The target is a PadR family transcriptional regulator from Eubacteriales, or possibly one domain of it.

Target sequence: MKVDKSLITGSTTMLVLSLLKDGDKYGYEMIKELEKKSDETFSLKEGTLYPILHGLEVDGMVESYSKESEMGRKRKYYRLTKKGLRLLEEKKEEWNLFASKVNKVLGGSGYALA

Starting binder sequence: SEEVEEAVAGMSEEEKAELRREIREAKEFLRELRELVEENHVIVMKMGDESLAREFRQTLRYIRERLEELEALERLAS

Modelled complex:
Amino acid sequence: MKVDKSLITGSTTMLVLSLLKDGDKYGYEMIKELEKKSDETFSLKEGTLYPILHGLEVDGMVESYSKESEMGRKRKYYRLTKKGLRLLEEKKEEWNLFASKVNKVLGGSGYALA
Amino acid sequence: SEEVEEAVAGMSEEEKAELRREIREAKEFLRELRELVEENHVIVMKMGDESLAREFRQTLRYIRERLEELEALERLAS
Repeated sequence: MKVDKSLITGSTTMLVLSLLKDGDKYGYEMIKELEKKSDETFSLKEGTLYPILHGLEVDGMVESYSKESEMGRKRKYYRLTKKGLRLLEEKKEEWNLFASKVNKVLGGSGYALA
Repeated sequence: SEEVEEAVAGMSEEEKAELRREIREAKEFLRELRELVEENHVIVMKMGDESLAREFRQTLRYIRERLEELEALERLAS
């Protein structure tokens, strides 16, 4: 008997999408934000982040464009598409459904296995 | 729990052995589930979804309770 790990698949991808929910960002900005939100145990580095962004762009979940940052440098910005936002919302619904089902099974006044 | 204790005391050694096997399988399942929930809980916390994080904390609490109950039952069946 094994737990279906497909429920977790793409969890790091969802974190990347969530970074773009409150505004467009360029890659280094996203790395800095992750560092603020994380302790040392969970970190996305440039070598991991950019492949994720590329895959999301290919799938139509994000898109990129060039723009001058507040510092005056030309940067590649990423934005969340409507499709990407829908994917993030669907995953949150899946997480909520998972928790509800597991808690219902495990949270009874006794356990079903006895 | 007196009813559970009596039921186990009335089991044959063959019945107890089967019960112990089932308990071990259930414990393995719950440990795997715990790892899965813990991984997702960390991500949900970093995404800032406190409502879902609370749900996962509740899930972890239930898993702990069920493991404790299974461990007690396993002792009775030994």

All structures and binding outcomes here were computed, with no affinity measurements behind them.

Design 1 introduced E39I and E55Q into the starting binder and was predicted to bind far more weakly. On helix 2, Glu39 had lacked a steady partner, whereas isoleucine reached the target's Ser11, Leu15 and Phe42. On helix 3, Gln55 lay against target Ala99, and the hydrogen bond to Asn103 now involved backbone. The binder shifted and lost other helix 2 contacts, which may have outweighed the gains. The start remained the baseline.

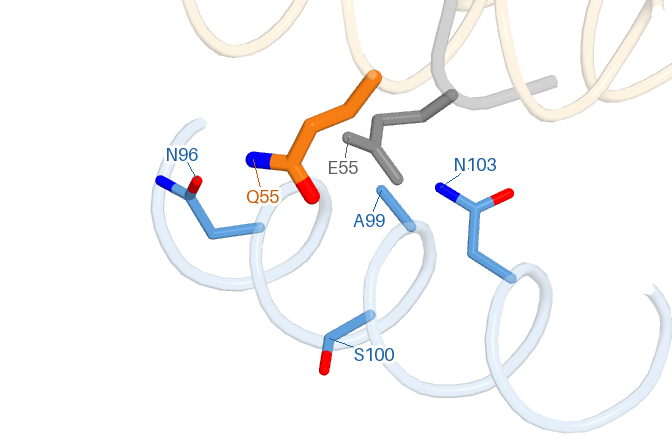
E55Q near target Asn96, Ala99 and Asn103, with the old side chain gray, the new one orange and target residues blue. Dashes in these pictures mark polar contacts in a single prediction; the description keeps to bonds found in a majority of the models.

Design 2 combined F29Y, E32Q and E55Q, and predicted binding improved. On helix 2, Tyr29 kept phenylalanine's contacts with target Met1 and Val3 and added Lys2. Glu32 had only grazed the target's Lys5, but glutamine, whose amide can donate a hydrogen bond, engaged the backbone of Val3. Gln55 now hydrogen-bonded to target Asn96 in place of Asn103 and rested on Ala99. All three mutations entered the baseline, with their separate effects unresolved.

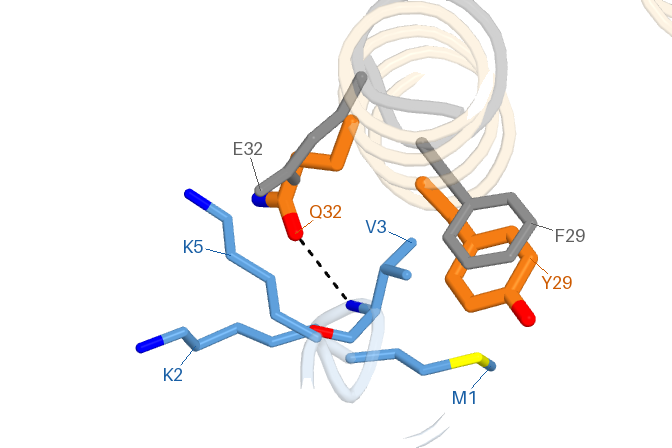
F29Y and E32Q beside target Met1, Lys2, Val3 and Lys5.

With K46I, Q55E and Y62Q, design 3 was much less likely to bind, by the model. Lys46 had lain against target Leu15 and Phe42, and Tyr62 against Asn103, Leu106 and Gly107. Losing that ring along with the Gln55 amide may have weakened helix 3's hold, but the variant could not be placed reliably.

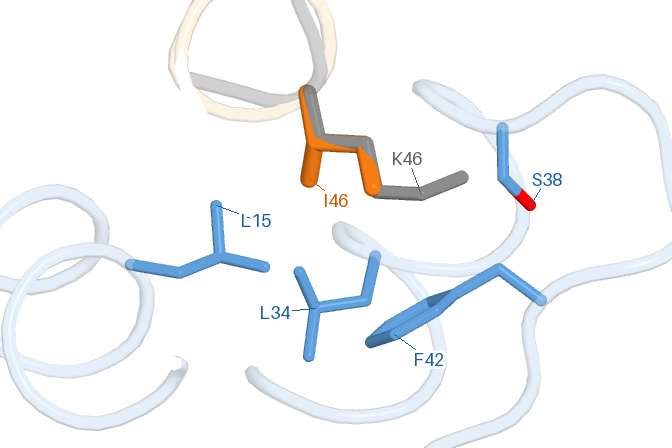
K46I overlaid on the baseline pose, near target Leu15, Ser38 and Phe42.

Design 4 carried L52V, F56Y and R66F on helix 3, and computed binding dropped sharply, leaving no dependable pose. Leu52 and Phe56 had both packed against target Trp95, while Arg66 had hydrogen-bonded to the backbone of Leu106. Shortening the leucine, adding a hydroxyl in nonpolar surroundings or removing arginine's donors could each have been costly.

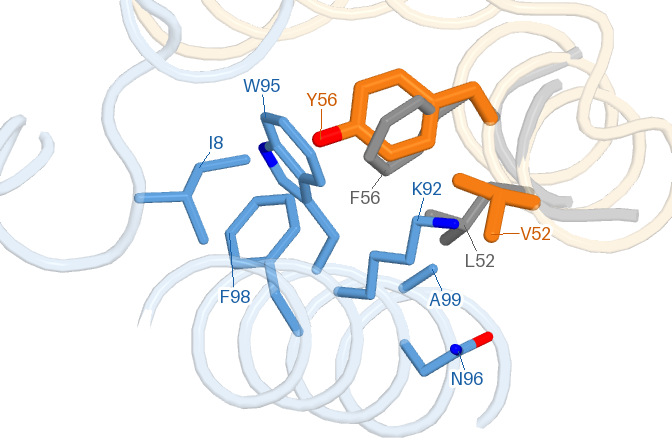
F56Y and L52V overlaid on the baseline pose, around target Trp95, Phe98 and Ala99.

For design 5, with N40H, L52Q and E69L, predicted affinity decreased greatly. Asn40 had hydrogen-bonded to target Trp95 and the Gly10 backbone, and Glu69 had touched Tyr111. No convincing complex emerged, though a rigid histidine and a polar glutamine may both have suited the surface around the target's Trp95 poorly.

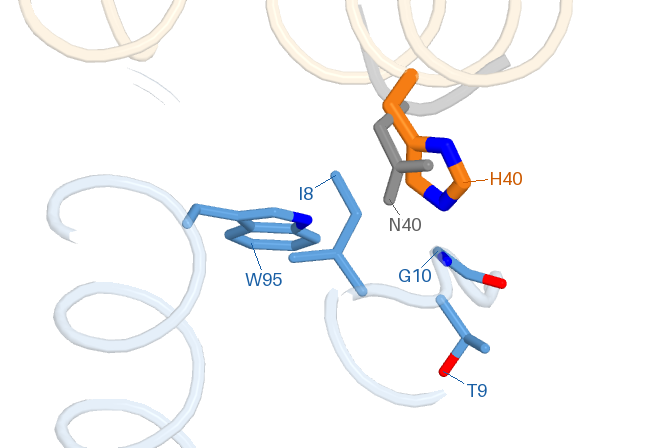
N40H overlaid on the baseline pose, near target Ile8, Gly10 and Trp95.

Design 6 made V4M, D49S and L73A and was predicted to bind much more weakly, with its placement uncertain. Binder Val4 and Leu73 had no lasting target contacts, but Asp49, in the loop between helices 2 and 3, had formed a salt bridge with target Lys92. Neutral serine could not preserve that pairing, although effects on the binder's own fold were also possible.

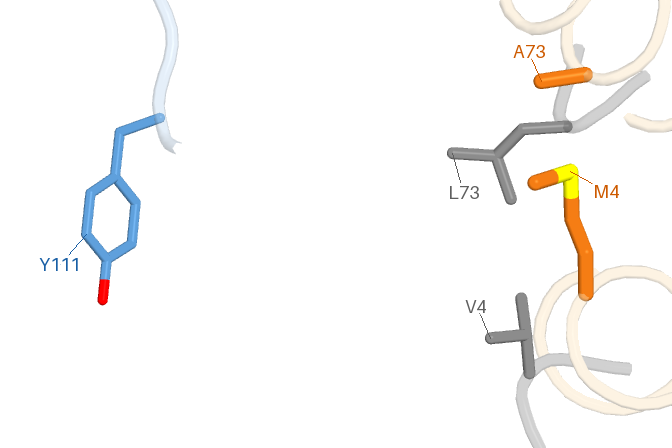
V4M and L73A, shown with target Tyr111.

V4E, L36Y and T59L made design 7 far less likely to bind, by the model. Leu36 had packed against target Lys5 and Ile8, while Thr59 had touched Val102 and hydrogen-bonded to Asn103. Both replacements were bulkier, so crowding was plausible, but there was no trustworthy pose to confirm it.

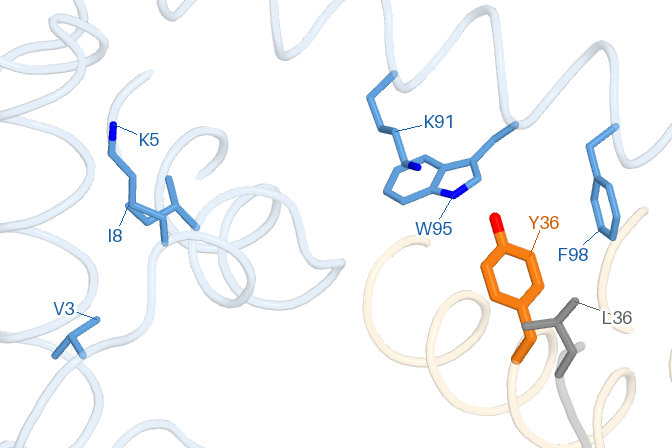
L36Y among target Val3, Lys5, Ile8 and Phe98.

Design 8 brought together V4I, I43A and T59S, and predicted binding was greatly reduced, again without a settled pose. Ile43 had contacted target Gly10 and Trp95, and alanine would cover less of that surface. Ser59 retained a hydroxyl but lacked threonine's methyl group beside target Val102.

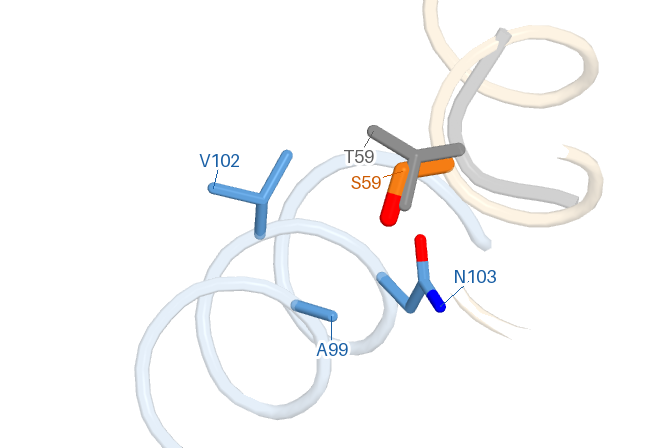
T59S overlaid on the baseline pose, near target Ala99, Val102 and Asn103.

Computed binding also fell steeply for design 9, which carried V4N, V37L and E69D. Val37 had rested on target Phe98, where a longer leucine might not fit, and Asp69 had less reach toward target Tyr111. The modelled complex was too uncertain to test either idea.

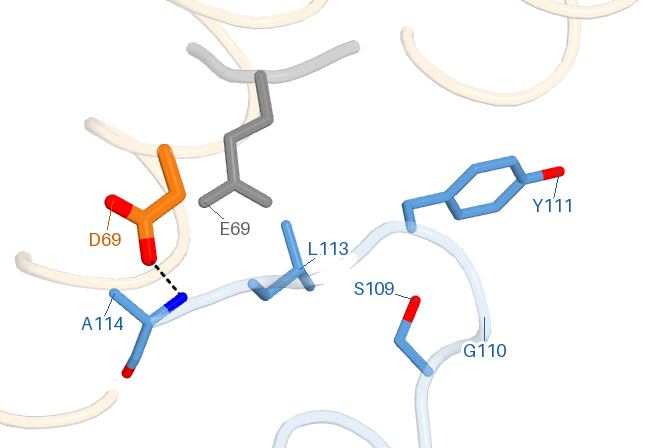
E69D near target Gly110, Tyr111 and Leu113.

Design 10 paired Y29F with N40L and was predicted to bind more tightly. Phe29 gave up target Lys2 but kept Met1 and Val3. Leu40 sacrificed asparagine's hydrogen bonds, retained contact with target Ile8 and Trp95, and added Leu7 and Phe98. Filling this hydrophobic patch seemed the likelier source of the gain, although it was not tested alone. This design became the baseline.

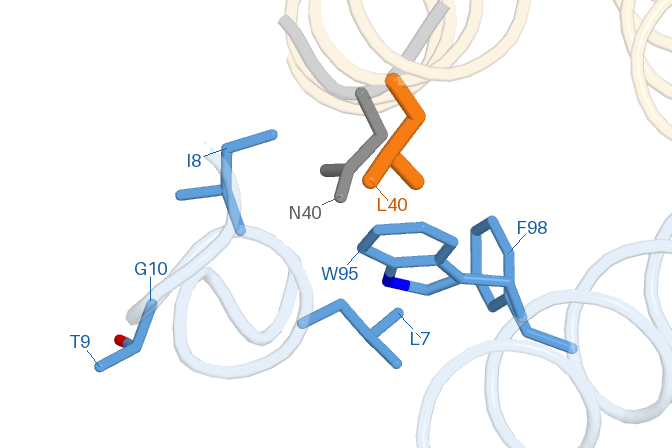
N40L among target Leu7, Ile8, Trp95 and Phe98.

In design 11, E39I, V42L and M47D reduced predicted binding. Ile39 left target Ile8 for Ser11, Leu15 and Phe42, and binder Leu42 found new contacts with target Ser38 and Phe42. Asp47 traded methionine's packing on target Leu15, Ser18, Lys92 and Trp95 for salt bridges with Lys21 and Lys92. The pose shifted and Leu40 lost target Leu7 and Ile8, suggesting that the new contacts did not repay the lost packing.

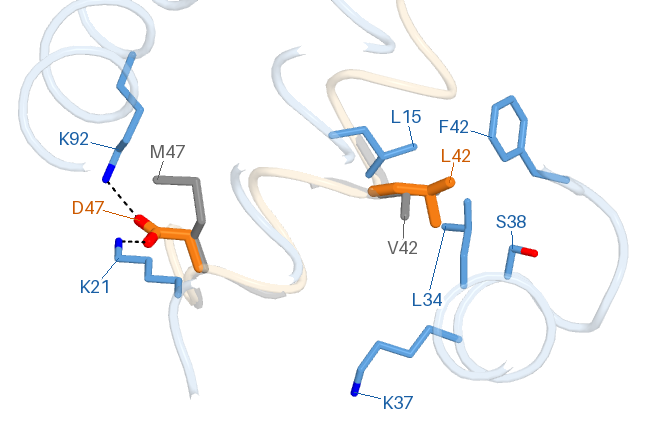
M47D and V42L near target Lys21, Phe42 and Lys92, with the old binder overlaid on the new pose.

Design 12, with F29L, L52F and F56H, showed a large decrease in predicted affinity and no reliable pose. Leu29 offered less surface to target Met1 and Val3, and Phe52 added bulk beside Trp95. Histidine put a polar ring where Phe56 had met target Trp95, Phe98 and Ala99. Any of these could have contributed.

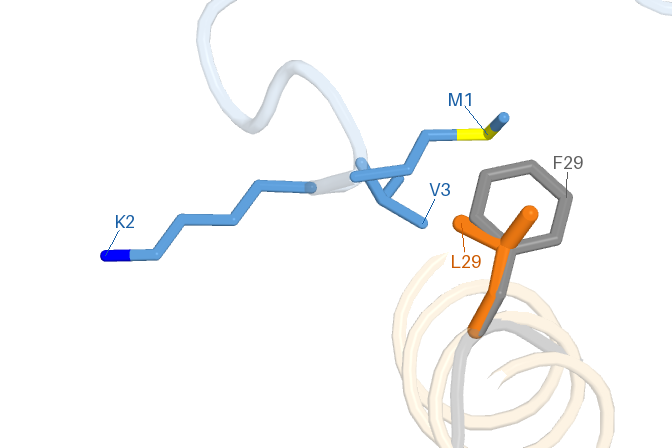
F29L overlaid on the baseline pose, beside target Met1, Lys2 and Val3.

Design 13 combined K46I, T59A and Y62N, and computed binding went up. Lys46 had touched only target Leu15 in the baseline, while isoleucine also reached Ser38 and Phe42, a sensible match for a largely nonpolar patch. Ala59 lost threonine's side-chain hydrogen bond but kept target Val102 and the backbone bond to Asn103. Asn62 gave up target Gly107, stayed on Leu106 and supplied a hydrogen bond to Asn103. All three joined the baseline. K46I had also appeared in design 3, so the accompanying residues evidently mattered.

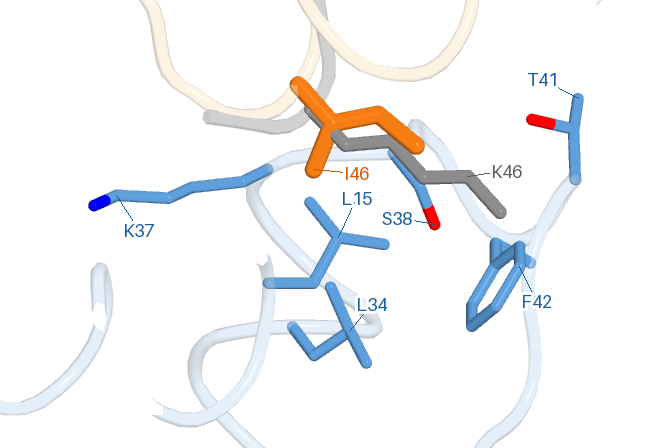
K46I beside target Leu15, Ser38 and Phe42.

With M47Q and R66E, design 14 was predicted to bind far more weakly. Gln47 hydrogen-bonded to target Ser18 but lost methionine's contacts with Met14, Leu15 and Trp95. Glu66, unable to donate arginine's hydrogen bond to the backbone of target Leu106, had no steady partner. Both losses probably counted.

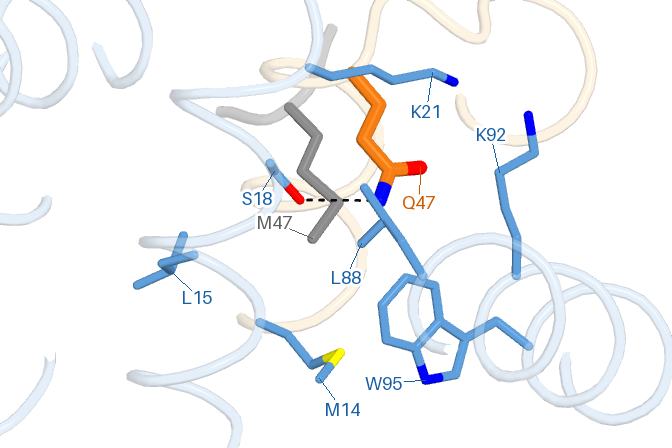
M47Q near target Met14, Leu15, Ser18 and Trp95.

Predicted affinity decreased in design 15, which carried E35W and I46E. Trp35 still touched target Lys5 but could not form glutamate's salt bridge. Glu46 kept target Leu15 and Ser38 while losing Phe42, and its charge was probably a poor match for that patch.

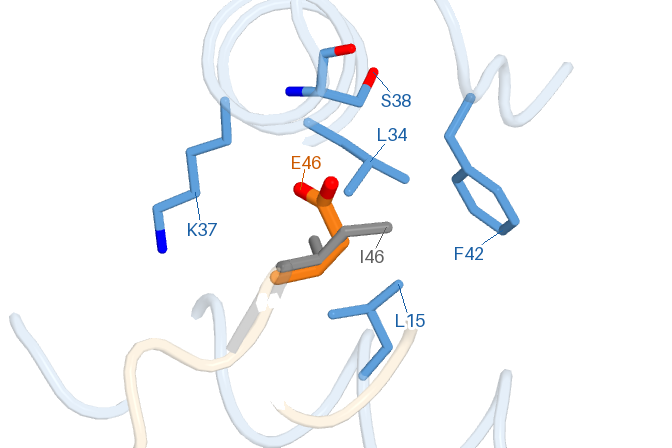
I46E near target Leu15, Ser38 and Phe42.

Design 16 used E35Y and I43A and was much less likely to bind, by the model. Tyr35 lost the salt bridge to target Lys5 and found no stable replacement. Ala43 still touched target Leu15 and Trp95 but no longer Ser11. A lost charge pair and thinner packing could together account for the decline.

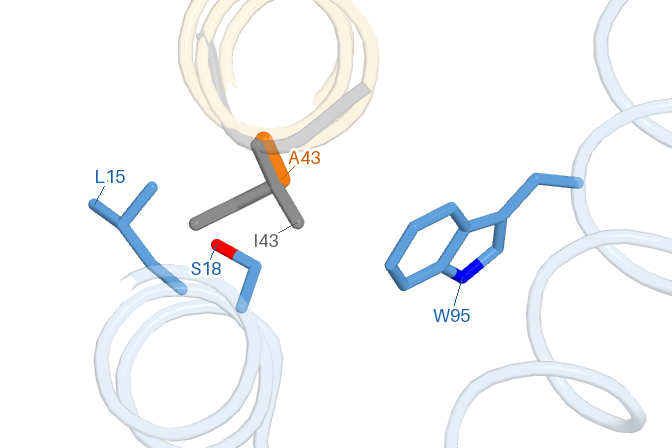
I43A near target Leu15, Ser18 and Trp95, with the old binder overlaid on the new pose.

Design 17 introduced L40V, M47R and Q58K, and computed binding went down sharply. The shorter Val40 kept target Trp95 but lost Leu7, Ile8 and Phe98. Arg47 left methionine's pocket, forming a salt bridge with target Glu89 and a hydrogen bond to the Leu88 backbone, while approaching the like charges of Lys21 and Lys92. Lys58 touched target Asn103 as glutamine had. Lost hydrophobic packing and charge repulsion were the likely costs.

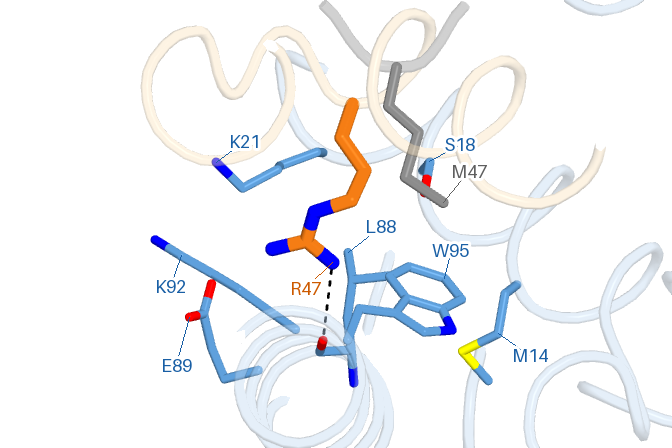
M47R among target Lys21, Leu88, Glu89 and Lys92.

Design 13 was the best overall, carrying E32Q, N40L, K46I, E55Q, T59A and Y62N. It had a confidently modelled interface and was predicted to bind far more tightly than the start.

Final binder sequence: SEEVEEAVAGMSEEEKAELRREIREAKEFLRQLRELVEELHVIVMIMGDESLARQFRQALRNIRERLEELEALERLAS

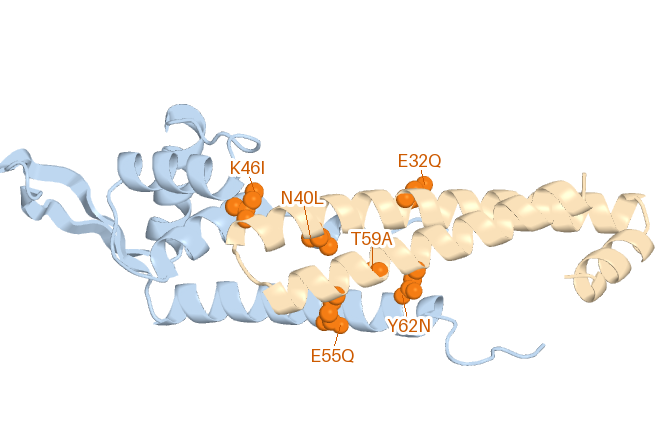
The final complex, with the target pale blue, the binder pale orange and side chains that differ from the start as orange spheres.

The predictions favored a hydrophobic core on binder helices 2 and 3, centered on the target's Trp95 and Phe98. Leu40 suited the patch these formed with Leu7 and Ile8, supported by the binder's Leu33, Leu36, Val37, Ile43, Val44, Leu52 and Phe56. At one end, binder Phe29 covered target Met1 and Val3. At the other, binder Met47 and Ile46 provided nonpolar side chains for the surface around target Leu15.

Around this core, the favored design had Glu35 and Asp49 paired with target Lys5 and Lys92, and amides at 55 and 62 bonding to target Asn96 and Asn103. A small residue sufficed at 59, and Arg66 donated a hydrogen bond to the backbone of target Leu106.

Because mutations came in groups, the cautions apply to combinations. The predictions disfavored designs that put a polar or charged residue at 47, shrank Leu40 or Ile43, replaced Leu52 or Phe56, or removed the acids at 35 and 49. They also disfavored both designs with Ile39, whose new contacts came with a shifted pose and lost packing elsewhere.